Researcher: The target is bacterial translation initiation factor IF-3: MCKIMDYGKYKFEQKKKEKEAKKKQRAKMQNVKEIKFRVKIEDHDYRTKVKHIREFIEDGDKVKVWIWFRGRENVHPEIGERLAHRIIEDLSDIAKVEKPPKKEGRNMIFTLVPKQ

The starting binder is a 72-residue miniprotein: SAIEEFMRVIEEIARTPKSDVRRRAELTDRESDFFDLYMEQNATEVFRRAYELMKEYNFPEEWLKGYRAIFQ

Predicted complex (target, then binder):
Amino acid sequence: MCKIMDYGKYKFEQKKKEKEAKKKQRAKMQNVKEIKFRVKIEDHDYRTKVKHIREFIEDGDKVKVWIWFRGRENVHPEIGERLAHRIIEDLSDIAKVEKPPKKEGRNMIFTLVPKQ
Amino acid sequence: SAIEEFMRVIEEIARTPKSDVRRRAELTDRESDFFDLYMEQNATEVFRRAYELMKEYNFPEEWLKGYRAIFQ
Repeated sequence: MCKIMDYGKYKFEQKKKEKEAKKKQRAKMQNVKEIKFRVKIEDHDYRTKVKHIREFIEDGDKVKVWIWFRGRENVHPEIGERLAHRIIEDLSDIAKVEKPPKKEGRNMIFTLVPKQ
Repeated sequence: SAIEEFMRVIEEIARTPKSDVRRRAELTDRESDFFDLYMEQNATEVFRRAYELMKEYNFPEEWLKGYRAIFQ
């Protein structure tokens, strides 16, 4: 037995690191990002926005997805449902649905969270 | 200005009887053009102003929900 270690200092620093990690994890779990899609979004813009959602989910964020309708389109909610399901399927490897798609007025809203 | 025209469209919707289906459809299309424009610009203050005007004219809750979510 030849080493004397400052166990109190070590334990204090470990507790501090754990406290900061827990605080960072809590703050990250509470971050909500918003991404907005026009219901008749073009494919290039679709891919760009899905890439951004993927990045947010990989960072541990919740993503509130917002699909908006023009007045004429509002009589065809199935268009938004198809878009919402396409997004969910494209991100199903890393995300799960927290709140399912629901139309509220001229908007369809759902929430994705990291699978883990 | 475009913002003032947007507010006038909202006021005109409020003044147009629901039975005037053609006119309301025309106004809703104009409102949609402004909605698209300002959604693409992330102009949340325009939507707050529109929301307050809609409340003044007692628009249906469906309209209010759609606008409120943008700036809150």

Where does it sit?

Modeller: Its second and fourth helices lie against target strands carrying Lys36, Trp66, Trp68 and Asn107. Nearby, the target presents Arg70 and Arg106 on loops and Arg72 on a helix. All structures and binding changes here are computed predictions, not measurements. Each variant is built on, and compared with, the incumbent, the best design so far.

Researcher: Summarise the binding consequence of S32W with M39E.

Modeller: Greatly reduced predicted binding. In the incumbent, binder Ser32 rests on target Arg70 and hydrogen-bonds to Arg106 and the Gly71 backbone, while binder Met39 lies against target Lys36 and Trp68. The variant has no reliable placement. Tryptophan may crowd the first spot and glutamate may be too polar for the second, but their effects can't be separated.

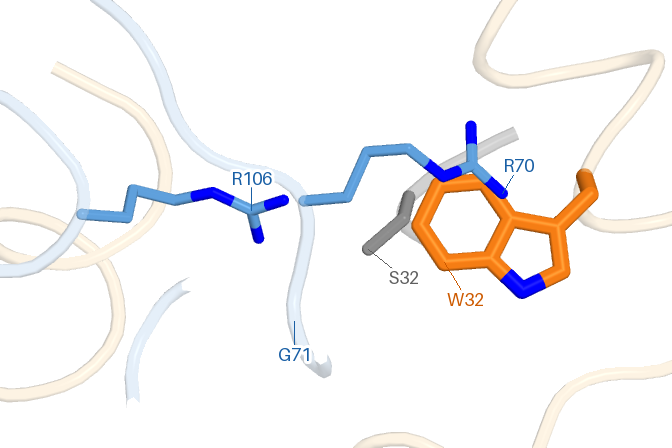
S32W laid onto the incumbent's pose near target Arg70, Gly71 and Arg106, with the old side chain gray, the new one orange and target residues blue. These views use one predicted model apiece and draw its polar contacts as dashes; the discussion ignores those that don't recur across predictions.

Researcher: Assume D29F and M39I are introduced. Is binding predicted to drop?

Modeller: Yes, steeply, and the docking becomes uncertain. Phenylalanine cannot replace binder Asp29's salt bridge to target Arg72. Isoleucine stays hydrophobic but is shorter than methionine and branched, so it may fit target Trp68 less well. Either swap could be responsible.

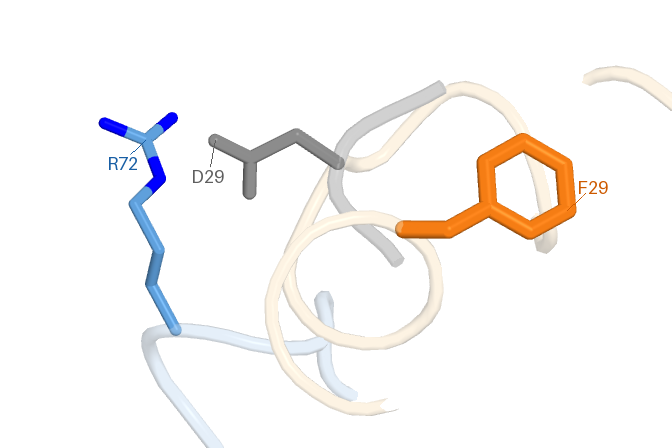
D29F overlaid on the incumbent's pose beside target Arg72.

Researcher: How does M39R alone fare against the incumbent?

Modeller: It is predicted to fare worse, with no dependable pose. Binder Met39 offers a neutral, flexible chain to target Lys36 and Trp68. Arginine brings a positive charge beside that lysine, so repulsion is a plausible cause.

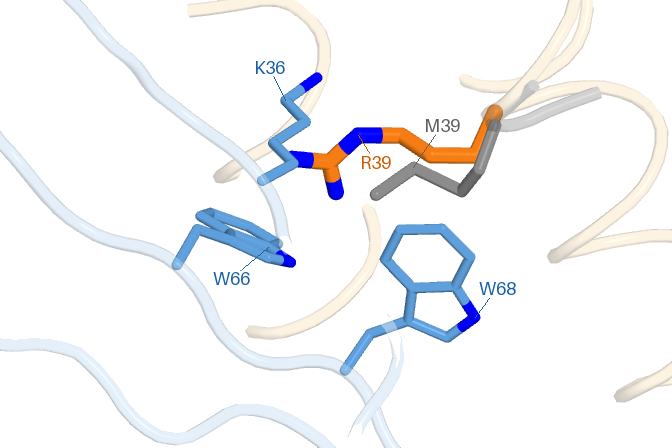
M39R overlaid on the incumbent's pose among target Lys36, Trp66 and Trp68.

Researcher: What do D29E and D36W do to the strength of the complex?

Modeller: They weaken it in the prediction, leaving the binder's position unresolved. Glutamate keeps the charge that pairs with target Arg72. Tryptophan removes binder Asp36's carboxylate, which hydrogen-bonds to target Trp68 and forms a salt bridge with Arg70. That looks the harsher change, though this pair doesn't isolate it.

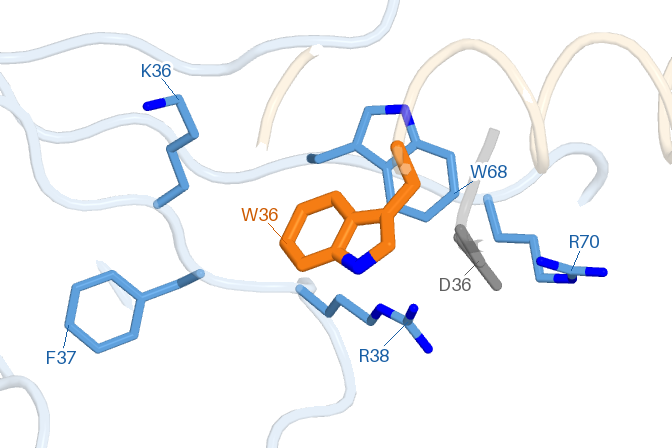
D36W with target Lys36, Phe37, Arg38, Trp68 and Arg70.

Researcher: Is D36W with G66N bad news for binding?

Modeller: Yes, predicted binding suffers, and no clear pose emerges. The Asp36 carboxylate is gone again. Binder Gly66, whose backbone hydrogen-bonds to target Asn107, also gains a side chain that could hinder that close approach. Both D36W variants lose, but each carries another swap.

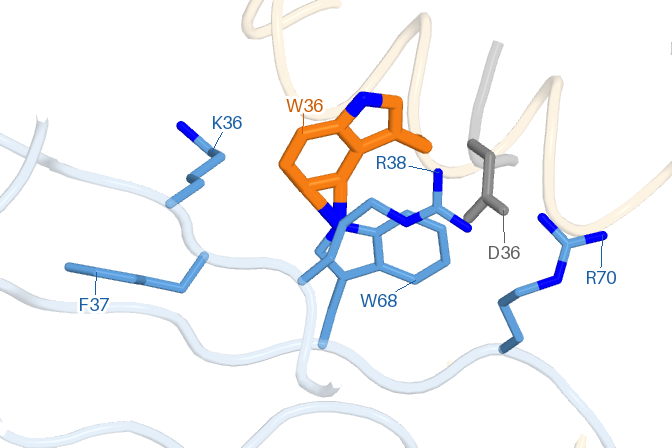
D36W amid target Lys36, Phe37, Arg38, Trp68 and Arg70.

Researcher: Sum up the effect of S32V.

Modeller: Reduced predicted binding, with the placement in doubt. Valine is only a little larger than binder Ser32 but has no hydroxyl. Losing the hydrogen bonds to target Gly71 and Arg106 probably leaves a greasy group in a polar spot.

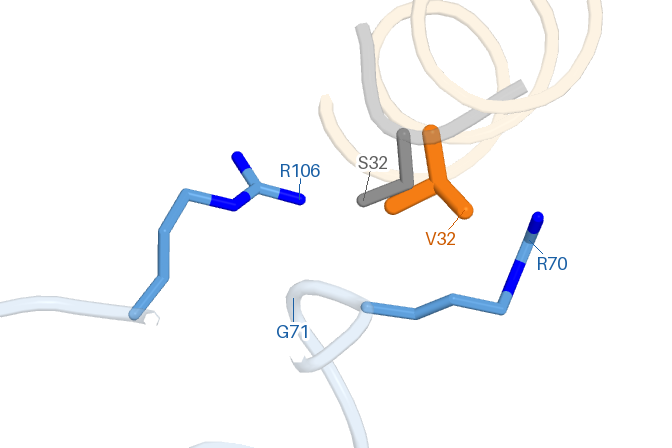
S32V superimposed on the incumbent's pose near target Arg70, Gly71 and Arg106.

Researcher: Suppose E31R and D33N go in. Is binding expected to fall?

Modeller: Yes, a large fall is predicted, and the binder finds no convincing position. Binder Glu31 pairs with target Arg106, and binder Asp33 with target Arg70. One swap reverses a charge and the other neutralises one, which presumably erodes the attraction to this arginine-rich surface.

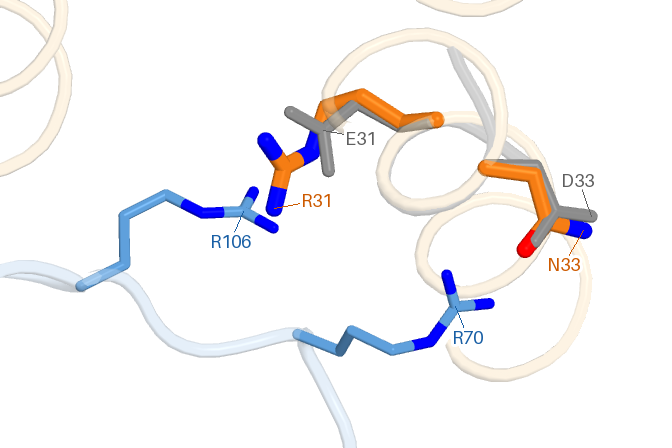
E31R and D33N superimposed on the incumbent's pose with target Arg70 and Arg106.

Researcher: How does F35Y with D36N compare with the incumbent?

Modeller: It comes out worse in the prediction, without a trustworthy pose. Binder Phe35 nestles against target Trp68 and Arg106, and tyrosine keeps that ring while adding a hydroxyl. Asparagine keeps binder Asp36's shape but lacks the charge for its salt bridge to target Arg70. The pair doesn't tell us what each swap does.

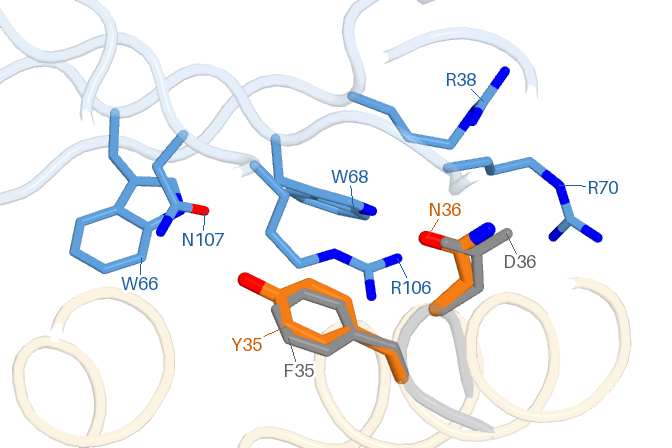
F35Y and D36N placed on the incumbent's pose with target Arg38, Trp66, Trp68, Arg70, Arg106 and Asn107.

Researcher: What do E62H and I70D do to the complex?

Modeller: They are predicted to weaken it, and its arrangement becomes unclear. Binder Glu62 touches target Gly105 and hydrogen-bonds to its backbone, while binder Ile70 leans on target Trp66. Histidine may not reproduce that bond, and aspartate is a poor partner for an aromatic face.

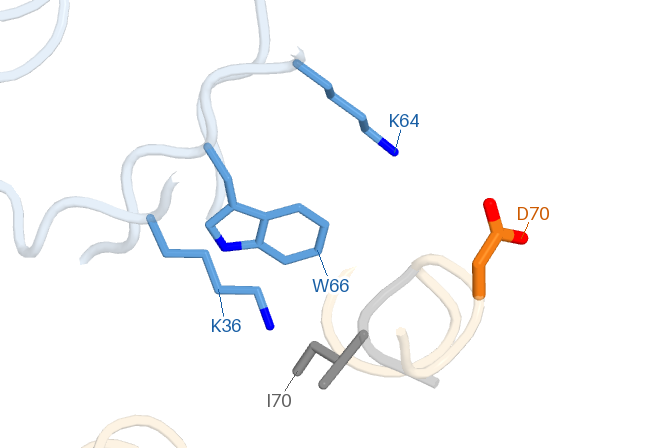
I70D placed on the incumbent's pose near target Lys36, Lys64 and Trp66.

Researcher: Does S32L spell trouble for binding?

Modeller: Yes, predicted binding suffers badly, with no credible docking. Like valine, leucine cannot make binder Ser32's hydrogen bonds. It also extends further, so crowding around target Arg70 and Gly71 may explain the larger loss.

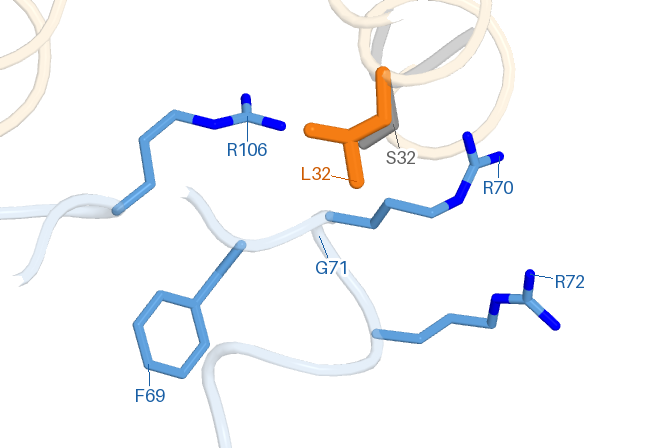
S32L laid onto the incumbent's pose with target Phe69, Arg70, Gly71, Arg72 and Arg106.

Researcher: Summarise what D33K means for binding.

Modeller: Greatly reduced predicted binding, and an uncertain pose. Binder Asp33 forms a salt bridge with target Arg70, and lysine would set like charges together there. As a lone swap, it suggests that the charge at this position matters.

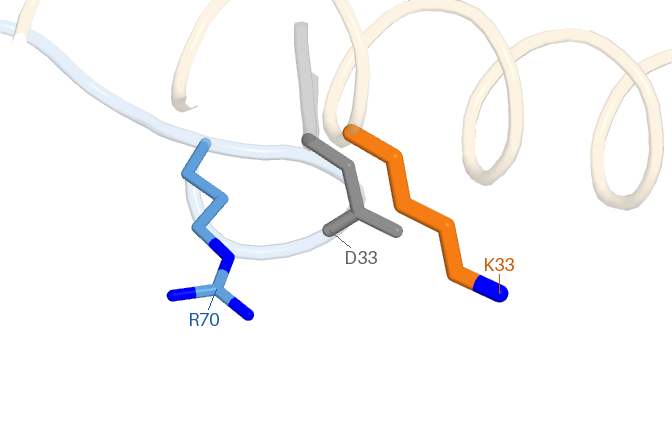
D33K beside target Arg70.

Researcher: Assume L37K and A69M are introduced. Is binding predicted to drop?

Modeller: No, it's predicted to rise, and this variant becomes the incumbent. Binder Ala69 touches only target Trp66, whereas the longer methionine also reaches Glu104 and Ile109. Binder position 37 makes no lasting target contact as either leucine or lysine. Fuller packing by Met69 is the likelier explanation, but neither swap is seen alone.

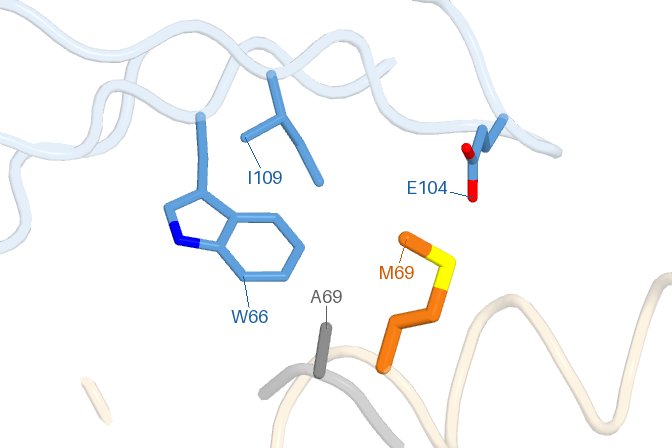
A69M with target Trp66, Glu104 and Ile109.

Researcher: How does F35Y alone fare against this incumbent?

Modeller: Far better, by prediction, so it is carried forward. Binder Tyr35 lies against target Trp68 and Arg106 just as phenylalanine does. Elsewhere, binder Met69 gains contact with target Asn107, and binder Ile70 loses its contact with target Trp66. Those shifts don't readily explain so large a gain. The earlier loss with D36N may reflect that swap, although the background differs too.

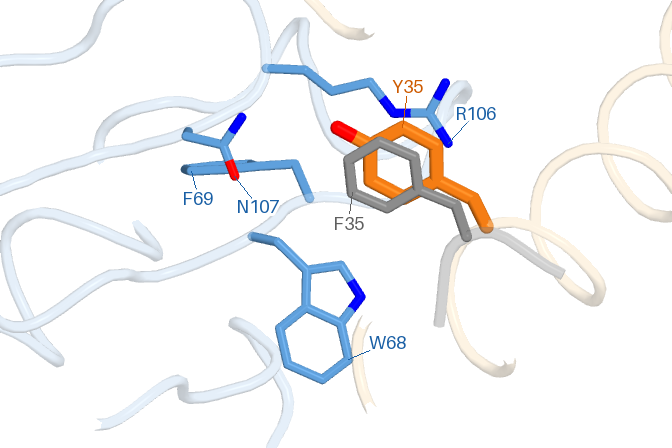
F35Y with target Trp68, Phe69, Arg106 and Asn107.

Researcher: What does E31Y do to the strength of the complex?

Modeller: It weakens it sharply in the prediction, and no firm pose remains. Tyrosine can stack against arginine, but it cannot make binder Glu31's salt bridge to target Arg106. Together with the variant containing E31R, this points to a need for negative charge here.

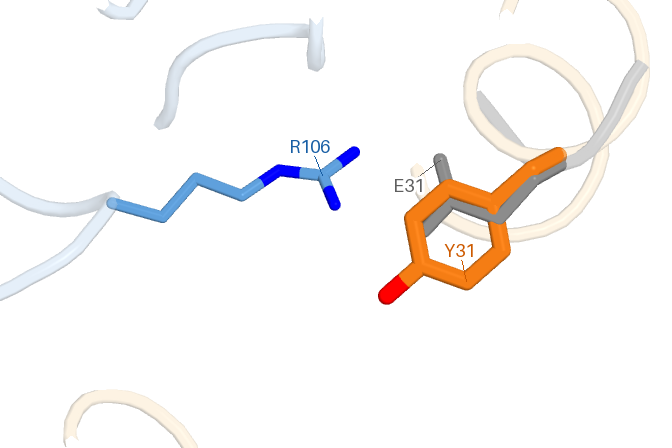
E31Y overlaid on the incumbent's pose beside target Arg106.

Researcher: Is D29E by itself bad news?

Modeller: No, predicted binding rises, making this the new incumbent. Binder Asp29 has a salt bridge to target Arg72 and, in this background, a backbone hydrogen bond to Arg70. Glutamate keeps both, adds a salt bridge to Arg70 and lies along Arg72. Its extra methylene seems to supply useful reach, which casts more suspicion on D36W in their earlier pairing.

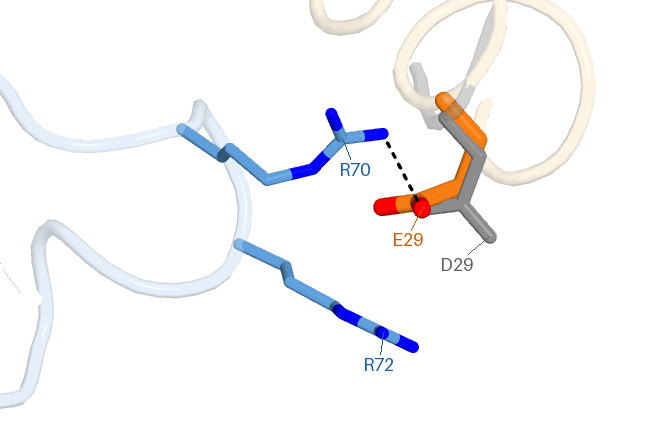
D29E with target Arg70 and Arg72.

Researcher: Sum up the effect of Y35L with D36S.

Modeller: Much weaker predicted binding, with no settled placement. In the incumbent, binder Tyr35 now hydrogen-bonds to target Asn107 as well as contacting Trp68 and Arg106. Leucine has neither ring nor hydroxyl, and serine gives up binder Asp36's salt bridge to target Arg70. Both losses could contribute.

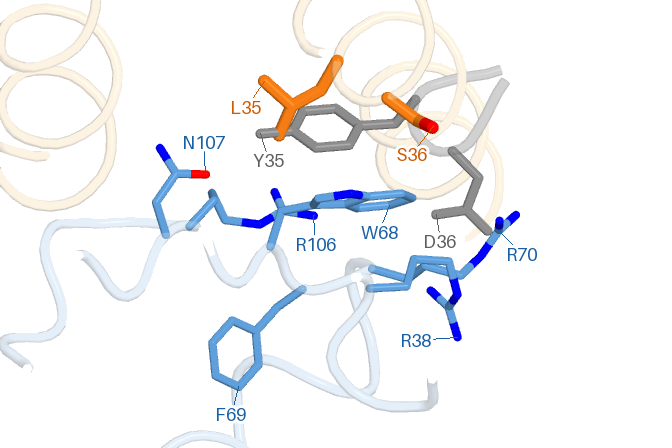
Y35L and D36S with target Arg38, Trp68, Phe69, Arg70, Arg106 and Asn107.

Researcher: Suppose Y35F restores the phenylalanine. Is binding expected to fall?

Modeller: Yes, it's predicted to fall a long way. The ring still meets target Trp68 and Arg106, but the hydrogen bond to Asn107 disappears, as does binder Met69's contact with that asparagine. This swap isolates the hydroxyl, which appears to help seat both binder helices against the target.

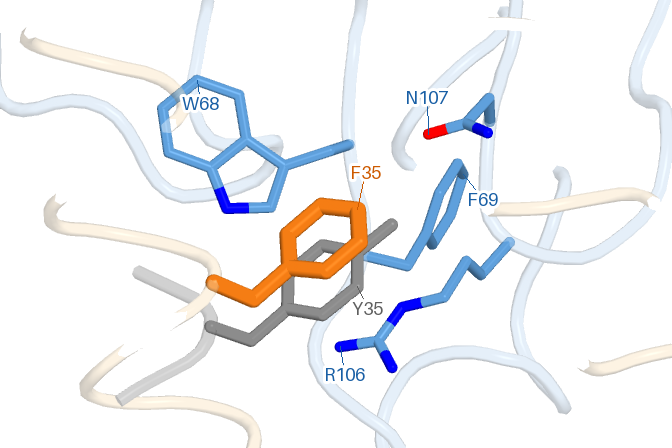
Y35F with target Trp68, Phe69, Arg106 and Asn107.

Researcher: How does S32D with N42D compare with the incumbent?

Modeller: It is predicted to fare worse, despite new charge pairs. Binder Asp32 keeps serine's contacts with target Arg70 and Gly71 and adds salt bridges to Arg70 and Arg106. At binder position 42, a hydrogen bond to target Lys36 becomes a salt bridge. However, binder Glu29 loses its Arg70 salt bridge and its packing against Arg72, and binder Lys65 loses contact with target Glu104. The binder's acids may be competing for Arg70, though neither swap can be singled out.

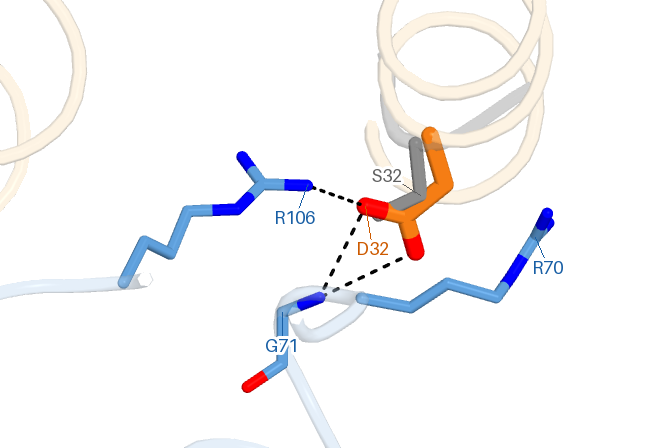
S32D with target Arg70, Gly71 and Arg106.

Researcher: Which design comes out best overall?

Modeller: The one carrying D29E, F35Y, L37K and A69M. It has a confidently modelled interface and is predicted to bind far better than the start.

Its sequence is: SAIEEFMRVIEEIARTPKSDVRRRAELTERESDFYDKYMEQNATEVFRRAYELMKEYNFPEEWLKGYRMIFQ

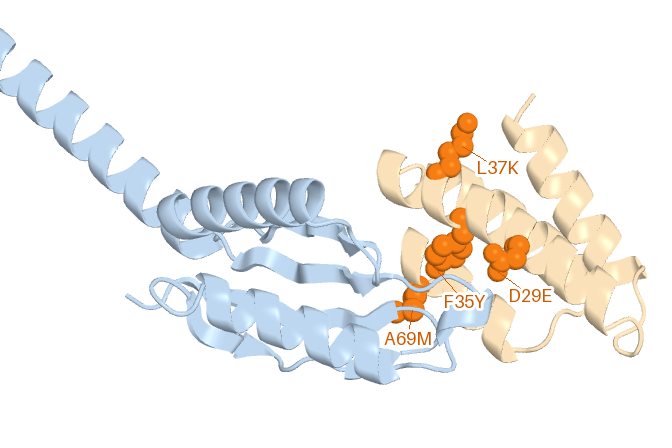
The whole final complex, with the target pale blue, the binder pale orange and side chains that differ from the start as orange spheres.

Researcher: So what does this target want from a binder?

Modeller: The predictions favor well-placed acids facing the target's arginines. Binder Glu29 reaches Arg70 and Arg72, Glu31 meets Arg106, and Asp33 and Asp36 pair with Arg70, with Asp36 also hydrogen-bonding to Trp68. The case for Asp36 rests only on paired swaps. Among these acids, the small, polar Ser32 suits the spot beside target Gly71.

They also favor tyrosine at binder position 35, with its ring against target Trp68 and Arg106 and its hydroxyl toward Asn107. Flexible nonpolar chains cover the target's tryptophans: binder Met39 on Trp68 and, with less direct evidence, binder Met69 across Trp66 and Ile109.

They count against positive charge at binder positions 33 and 39, hydrophobic residues at 32, and losing either the acid at 31 or the hydroxyl at 35. Extra salt bridges are no guarantee of better predicted binding, since they can come at the expense of existing contacts.